# Nanobody variants against a Rhodococcus YbaB/EbfC protein

The target was a Rhodococcus protein of the YbaB/EbfC DNA-binding family, and the sequence used may represent one domain of it. The site combined a strand, the loop following it and a neighbouring helical surface rich in arginine.

Target sequence: MNSGHQMDLVVERATGMANHLEDALHNLTRARARVTHESGLVSVEVDENGGMSGLWITESIAHVDSRELAAMITATAARAAQMVADRRERILASLQAAFTD

Starting nanobody (VHH) sequence: QVQLQESGGGLVQAGGSLRLSCTTSGFTLSKYTMSWFRQAPGEEREFVGAIIWRNGYTDYADSVKGRFTISRDNAKNTFYLQMNSLKTEDTAVYYCAKAKSRFIVTLAEYYDYWGQGTQVTVSS

Predicted starting complex, target first:
Amino acid sequence: MNSGHQMDLVVERATGMANHLEDALHNLTRARARVTHESGLVSVEVDENGGMSGLWITESIAHVDSRELAAMITATAARAAQMVADRRERILASLQAAFTD
Amino acid sequence: QVQLQESGGGLVQAGGSLRLSCTTSGFTLSKYTMSWFRQAPGEEREFVGAIIWRNGYTDYADSVKGRFTISRDNAKNTFYLQMNSLKTEDTAVYYCAKAKSRFIVTLAEYYDYWGQGTQVTVSS
């Protein structure tokens, strides 16, 4: 009977899965990102959930139409949110690969 | 084919200065942001600073702001990292990288081409 050997393999695999999950959670909580628009006029920071944690607008916007500024903010925030979403997807894919091995 | 080549690394005493160069070829610089990253042993690559090529706008990580300056030479397709007031914690391999767009992004996965790296060692 090799039940003890089989239990050891199960425990070993479960420990490995826990370590991968812990690494993924650590990396997800560090997924803050800062993005600056190509104009240099607007910067956005997003947290690990894609929520905006900061917005910076330079004083150099005095001659920028308000609709153009809104488009810059929207584009920059969208880019930042996409970065966090992509990183989350990549981390989850890496975790999935670890559990299939 | 896109190529990036760093140079200028070396050993320098704390408080000293060093200038890194990144020579580029194979792409239209004005379409992109170019950045410096650094990596100490056992750590992830860390954003140092970037320049939006078209308009010359630069930005920096808080840890180096006021000490490091990025500049460019359009004629030579080269940009530089001037590092002043160096500290031992600045010791790392420094990489130049090409972004996928003109946006400045602090996450390394948004850079599609990288140089081979140049070692900077700051001794106390």

All structures were predicted, and every effect on binding was computed from them rather than measured. Residues are numbered sequentially along each chain, not by an antibody numbering scheme.

In the starting model, the nanobody's CDR3 loop ran along the target strand from Ala33 to Thr36 and reached the helix carrying Arg79, Met83, Arg87 and Arg90. CDR2 lay against the target loop from Glu38 to Gly40. Each mutant carried one substitution and was compared with the reference, meaning the best design up to that point, which at first was the starting nanobody.

## The target strand and the loop after it

The first mutant changed isoleucine 104 to serine in CDR3. Ile104 had touched target Thr36 in two ways, through a hydrogen bond between their backbones and through side-chain packing. The modelled interaction was about as strong as before, and the reference was kept. Ser104 retained the backbone bond without the packing, which suggests that a very small side chain could sit here and leave the pairing with the strand intact.

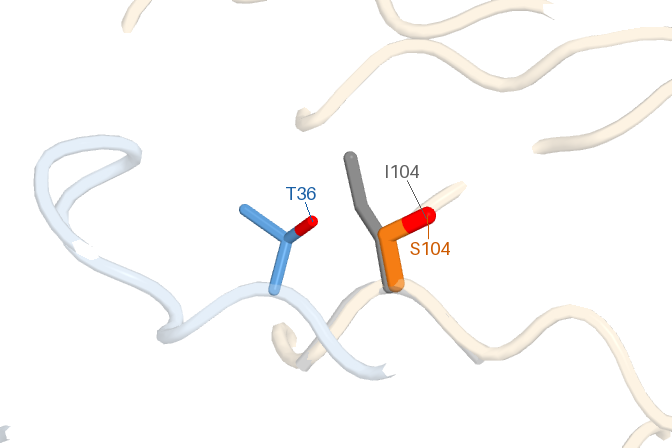
Isoleucine 104 to serine beside target Thr36, with the old side chain in gray, the new one in orange and the target in blue. Each close-up shows one of several predicted models, with close polar atoms joined by dashes; the text counts only contacts that most of the models share.

In CDR2, isoleucine 52 to arginine replaced a side chain that rested against target Glu38. The substitution was predicted to impair binding severely and was dropped. No reliable pose emerged, so the arginine's contacts are unknown. A positive charge near a glutamate can look attractive, but the long arginine may not have fitted the space that suited a compact isoleucine.

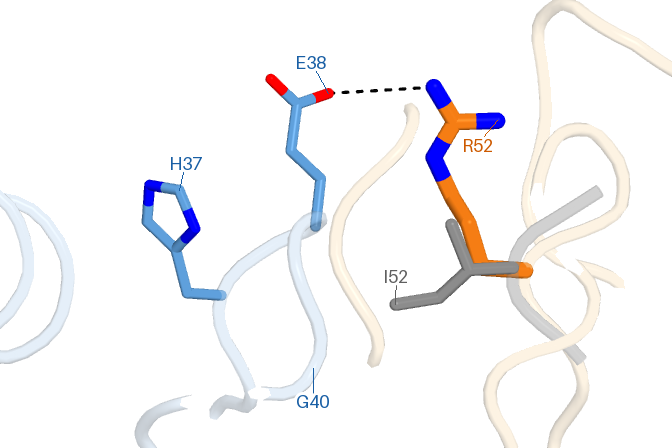
Isoleucine 52 to arginine, with target His37, Glu38 and Gly40.

Isoleucine 104 to tyrosine put an aromatic ring on the residue paired with target Thr36. The modelled interaction became far weaker, and Ile104 stayed. The complex could not be predicted with confidence. Since serine had been tolerated, losing the isoleucine was an unlikely cause, and the ring more plausibly interfered with the close approach of the two backbones.

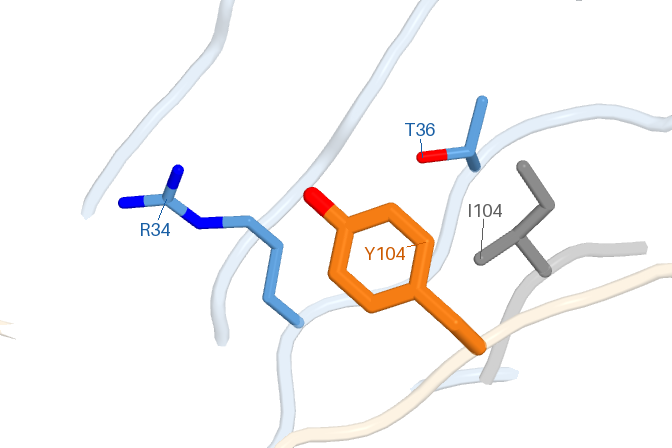
Isoleucine 104 to tyrosine, with target Arg34 and Thr36.

Asparagine 55 to isoleucine removed a CDR2 amide that hydrogen-bonded to the backbone of target Glu38 and Ser39. This was predicted to improve binding, and the mutant became the reference. Ile55 lay against Ser39 in place of those bonds. An amide must give up water to bond with a partner, so the original bonds may have been worth less than a nonpolar contact with the loop.

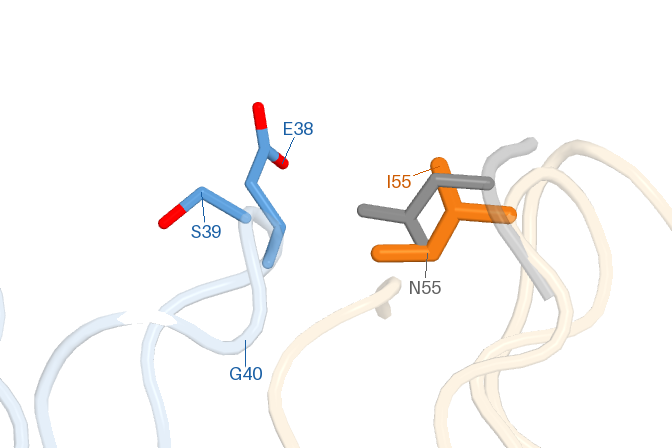
Asparagine 55 to isoleucine, with target Glu38, Ser39 and Gly40.

With Ile55 in place, isoleucine 104 to aspartate introduced a charge where the binder packed and paired with target Thr36. Predicted binding fell sharply, and the substitution was set aside. The model offered no dependable pose. One possible reason is that a short carboxylate is costly to strip of water and can compete for nearby backbone hydrogen bonds.

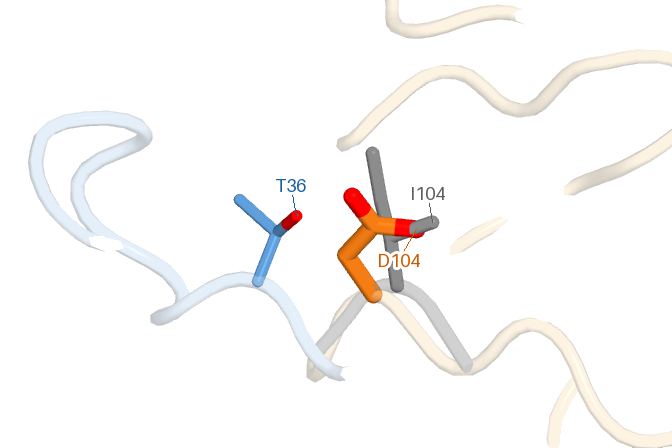
Isoleucine 104 to aspartate, laid onto the earlier design's pose beside target Thr36.

## The helix face and the adjoining strand

Glutamate 109 to methionine removed a CDR3 charge that, in the current reference, formed a salt bridge with target Arg87. Predicted binding was essentially unchanged, so Glu109 was retained. Met109 lay against target Asp86, Arg87 and Arg90. Elsewhere, binder Glu44 and Tyr110 gained hydrogen bonds to target Asn27 and Asp86 respectively, and binder Leu107 gained contact with Arg87. Together these may have offset the lost salt bridge.

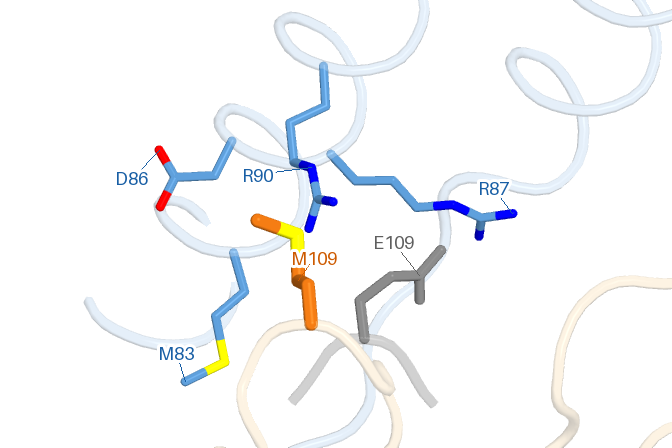
Glutamate 109 to methionine, with target Met83, Asp86, Arg87 and Arg90.

Leucine 107 to glutamine altered a CDR3 residue that sat against target Ala33. A much weaker modelled interaction resulted, and the leucine was kept. The mutant could not be placed reliably on the target. Glutamine is close to leucine in size, so polarity was the likelier problem in the largely nonpolar space between strand and helix.

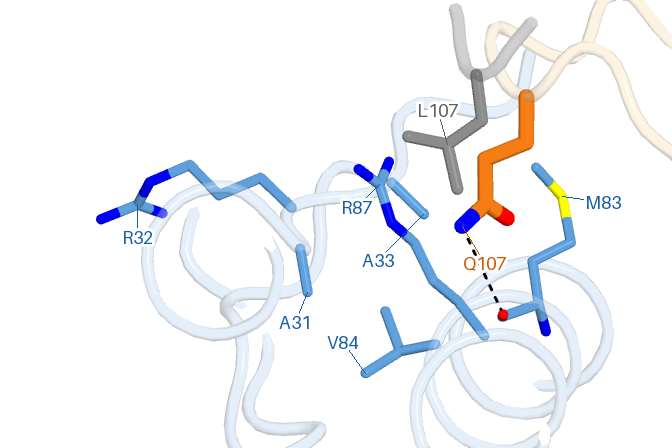
Leucine 107 to glutamine, with target Ala31, Arg32, Ala33, Met83, Val84 and Arg87.

Isoleucine 104 to threonine kept a branched side chain at the contact with target Thr36 while shortening it and adding a hydroxyl. The modelled interaction got weaker, and the reference stood. Thr104 preserved the backbone hydrogen bond and lost the packing. Serine had done the same without a penalty, although on the earlier reference, so the contacts do not explain the difference.

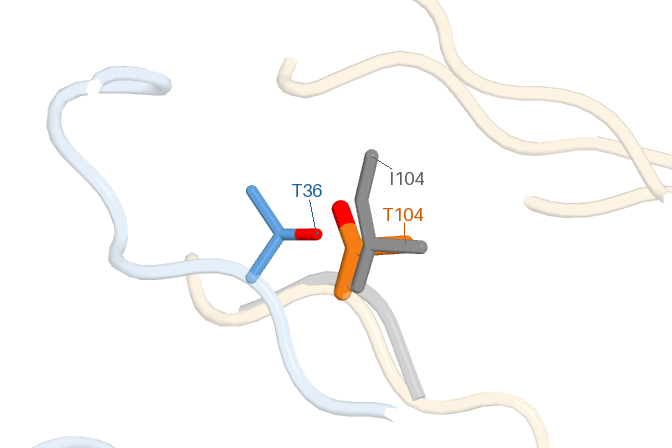
Isoleucine 104 to threonine, with target Thr36.

Isoleucine 104 to asparagine placed a neutral amide at the same contact with target Thr36. It was predicted to impair binding greatly and was not carried forward. No trustworthy pose was obtained. Its resemblance to the aspartate result suggests that charge alone was not the issue, and that polar groups larger than serine's were poorly accommodated beside the paired backbones.

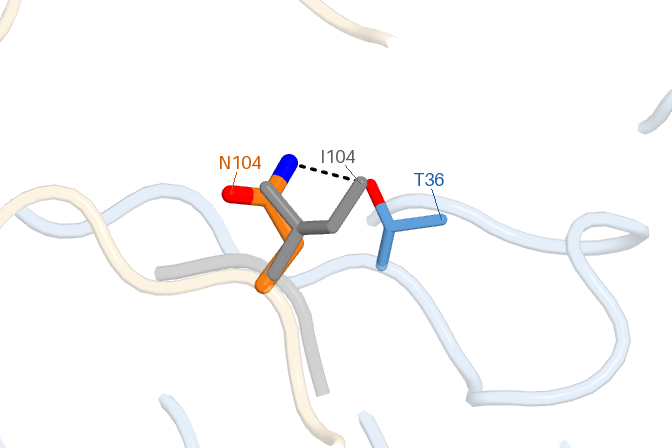
Isoleucine 104 to asparagine, with target Thr36.

Tyrosine 57 to phenylalanine took the hydroxyl off a CDR2 ring that lay over target Thr36 and Gly40. The modelled interaction held steady, and Tyr57 remained. Phe57 touched the same two residues, implying that the hydroxyl contributed little.

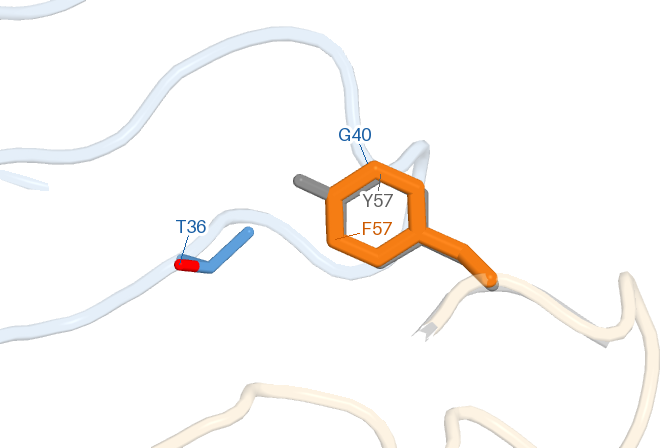
Tyrosine 57 to phenylalanine, with target Thr36 and Gly40.

Leucine 107 to tryptophan greatly enlarged the side chain resting on target Ala33. This made no appreciable difference to predicted binding, and the reference kept its leucine. Trp107 spread across target Ala31, Arg32, Ala33, Met83, Val84 and Arg87 and hydrogen-bonded to the Arg32 backbone. Binder Tyr110 gained a hydrogen bond to target Asp86, while binder Arg102 lost its salt bridge with target Glu38. Taken with the glutamine mutant, this suggests that hydrophobic character mattered more than size, with the wider contact perhaps cancelled by the loss elsewhere in CDR3.

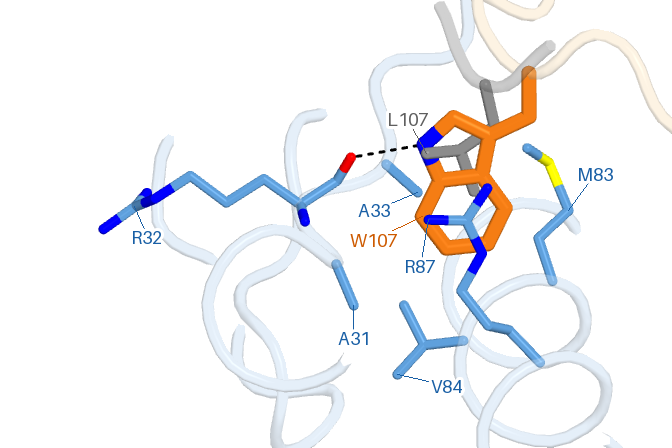
Leucine 107 to tryptophan, with target Ala31, Arg32, Ala33, Met83, Val84 and Arg87.

## Around target Arg79 and the Glu38 loop

Serine 101 to tryptophan added bulk at a CDR3 position that only grazed target Arg79. The substitution was predicted to impair binding and was discarded. Trp101 made just a marginal contact with target Met83, while binder Phe103 lost its packing against target Glu38 and binder Val105 lost its packing against target Val35. The large ring seems to have disturbed its neighbours while adding little itself.

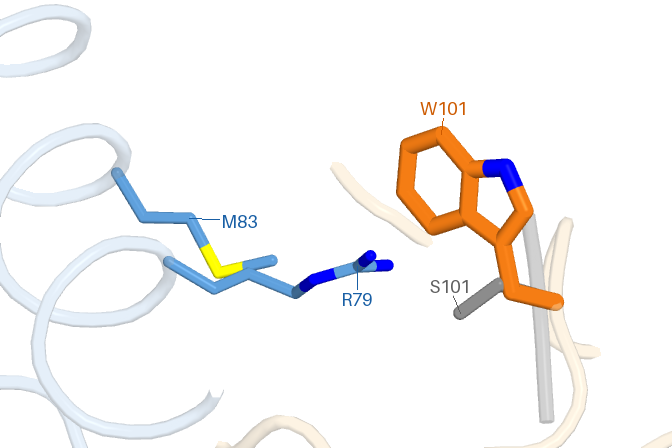
Serine 101 to tryptophan, with target Arg79 and Met83.

Arginine 102 to tyrosine replaced the CDR3 residue that both lay against target Glu38 and formed a salt bridge with it. The modelled interaction weakened drastically, so Arg102 was retained. The prediction gave no convincing arrangement of the two chains. Losing the charge pair probably contributed, but the Trp107 mutant had lost that bridge at no net cost, so the rigid ring may also have fitted poorly.

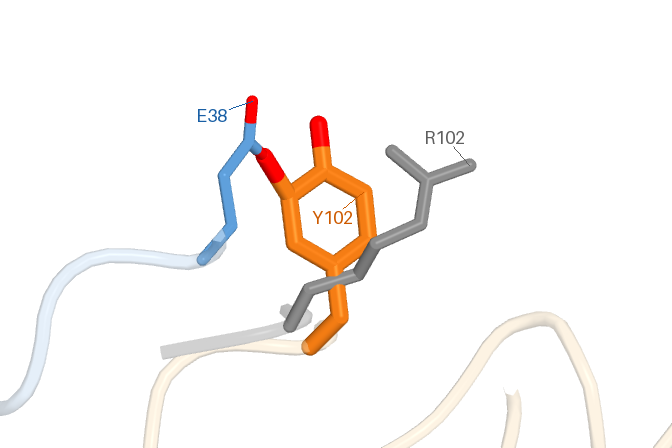
Arginine 102 to tyrosine, with target Glu38.

Tyrosine 110 to alanine cut back a CDR3 side chain that hydrogen-bonded to target Arg79 and leaned on Met83. The modelled interaction got stronger, and this mutant, carrying both Ile55 and Ala110, became the reference. Ala110 scarcely reached Met83. However, binder Leu107 gained packing against target Arg87, and Glu44 in the nanobody framework gained packing and a hydrogen bond with target Asn27. Removing the ring may have let the nanobody settle more favourably against the helices.

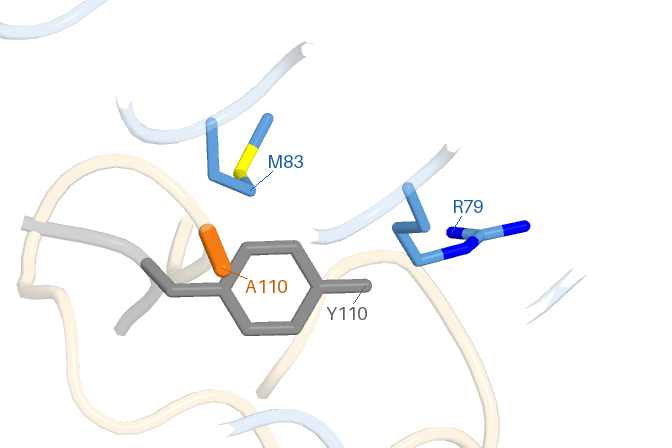
Tyrosine 110 to alanine, with target Arg79 and Met83.

Tyrosine 57 to isoleucine exchanged the ring over target Thr36 and Gly40 for a branched aliphatic group. Predicted binding stayed about level, leaving the reference as it was. Ile57 touched only Gly40, so the ring's contact with Thr36 appeared dispensable.

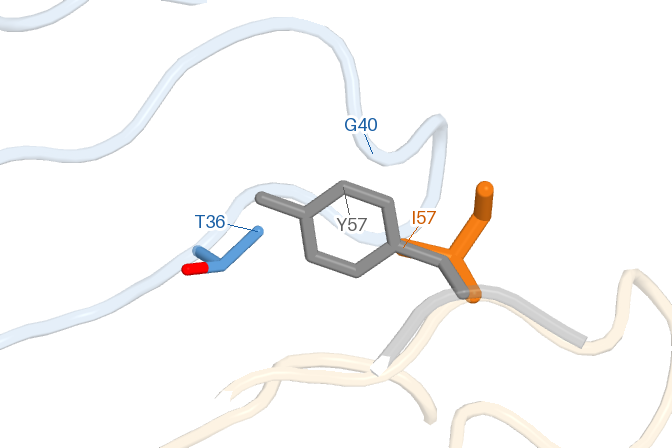
Tyrosine 57 to isoleucine, with target Thr36 and Gly40.

Phenylalanine 103 to glutamate put an acid in place of a CDR3 ring that contacted target Val35, His37, Glu38, Thr76 and Arg79. The change was predicted to improve binding and joined Ile55 and Ala110 in a new reference. Glu103 still packed against Val35 and Arg79 and formed a salt bridge with the arginine. Binder Ser101 lost a hydrogen bond to Arg79, and binder Glu44 lost its contacts with target Asn27. Pairing a charge with this arginine-rich helix probably outweighed both those losses and the ring's broader contact.

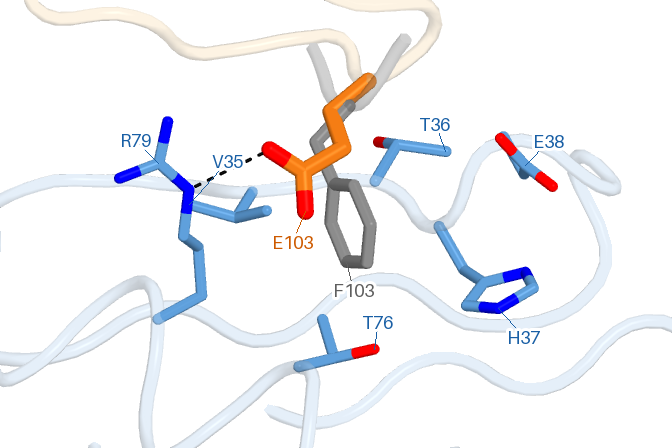
Phenylalanine 103 to glutamate, with target Val35, Thr36, His37, Glu38, Thr76 and Arg79.

Tyrosine 57 to asparagine placed a small polar residue where the ring covered target Thr36 and Gly40. The modelled interaction was neither clearly stronger nor weaker, and the tyrosine was kept. Asn57 only brushed Gly40. With phenylalanine and isoleucine also tolerated, packing at this position seemed to carry little of the interface.

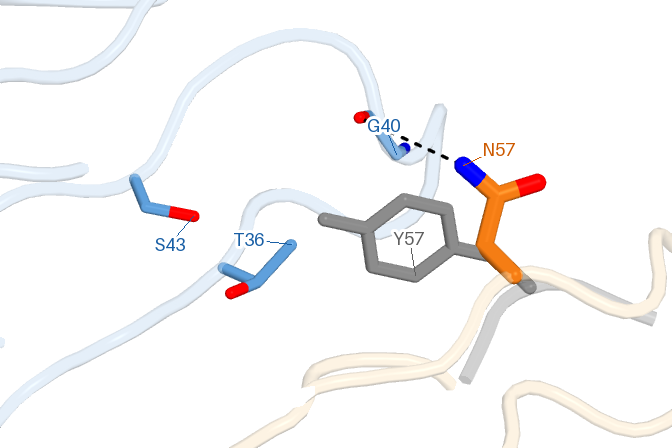
Tyrosine 57 to asparagine, with target Thr36, Gly40 and Ser43.

## The interface as a whole

The best design combined asparagine 55 to isoleucine, phenylalanine 103 to glutamate and tyrosine 110 to alanine. Its modelled interaction was far stronger than that of the starting nanobody, and its interface was predicted with confidence.

Final nanobody sequence: QVQLQESGGGLVQAGGSLRLSCTTSGFTLSKYTMSWFRQAPGEEREFVGAIIWRIGYTDYADSVKGRFTISRDNAKNTFYLQMNSLKTEDTAVYYCAKAKSREIVTLAEAYDYWGQGTQVTVSS

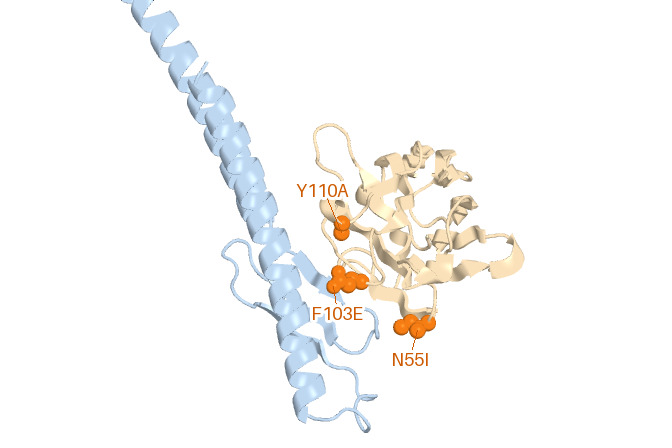
The whole final complex, with the target in pale blue, the binder in pale orange and the side chains that differ from the start as orange spheres.

The predictions favoured a CDR3 that paired with the target strand, with binder Ile104 and Thr106 making backbone hydrogen bonds to target Thr36 and Arg34. Binder Val105 and Leu107 linked that strand to the helix around target Met83 through nonpolar packing, although positions 105 and 106 were never varied. Position 104 suited isoleucine, with serine the only tolerated replacement tried, and position 107 suited a hydrophobic residue such as leucine or tryptophan.

Around this core, the models favoured complementary charges. Binder Glu103 paired with target Arg79, and binder Arg102 with target Glu38. Binder Glu109 met target Arg87 and Arg90, though methionine had served about equally well. Binder Glu43, Glu44 and Asp59 formed further salt bridges with target Arg30, Arg87 and Arg34 respectively, but their importance was untested. Against the target loop, isoleucine was preferred at binder positions 52 and 55. Alanine was preferred to tyrosine at 110, and position 57 accepted varied chemistry.

The predictions argued against tyrosine, aspartate, asparagine and, less strongly, threonine at binder position 104. They also disfavoured glutamine at 107, arginine at 52, tyrosine at 102 and tryptophan at 101. Overall, they favoured preserving the strand pairing and its nonpolar flank and offering an acid to target Arg79, while added bulk brought no predicted gain.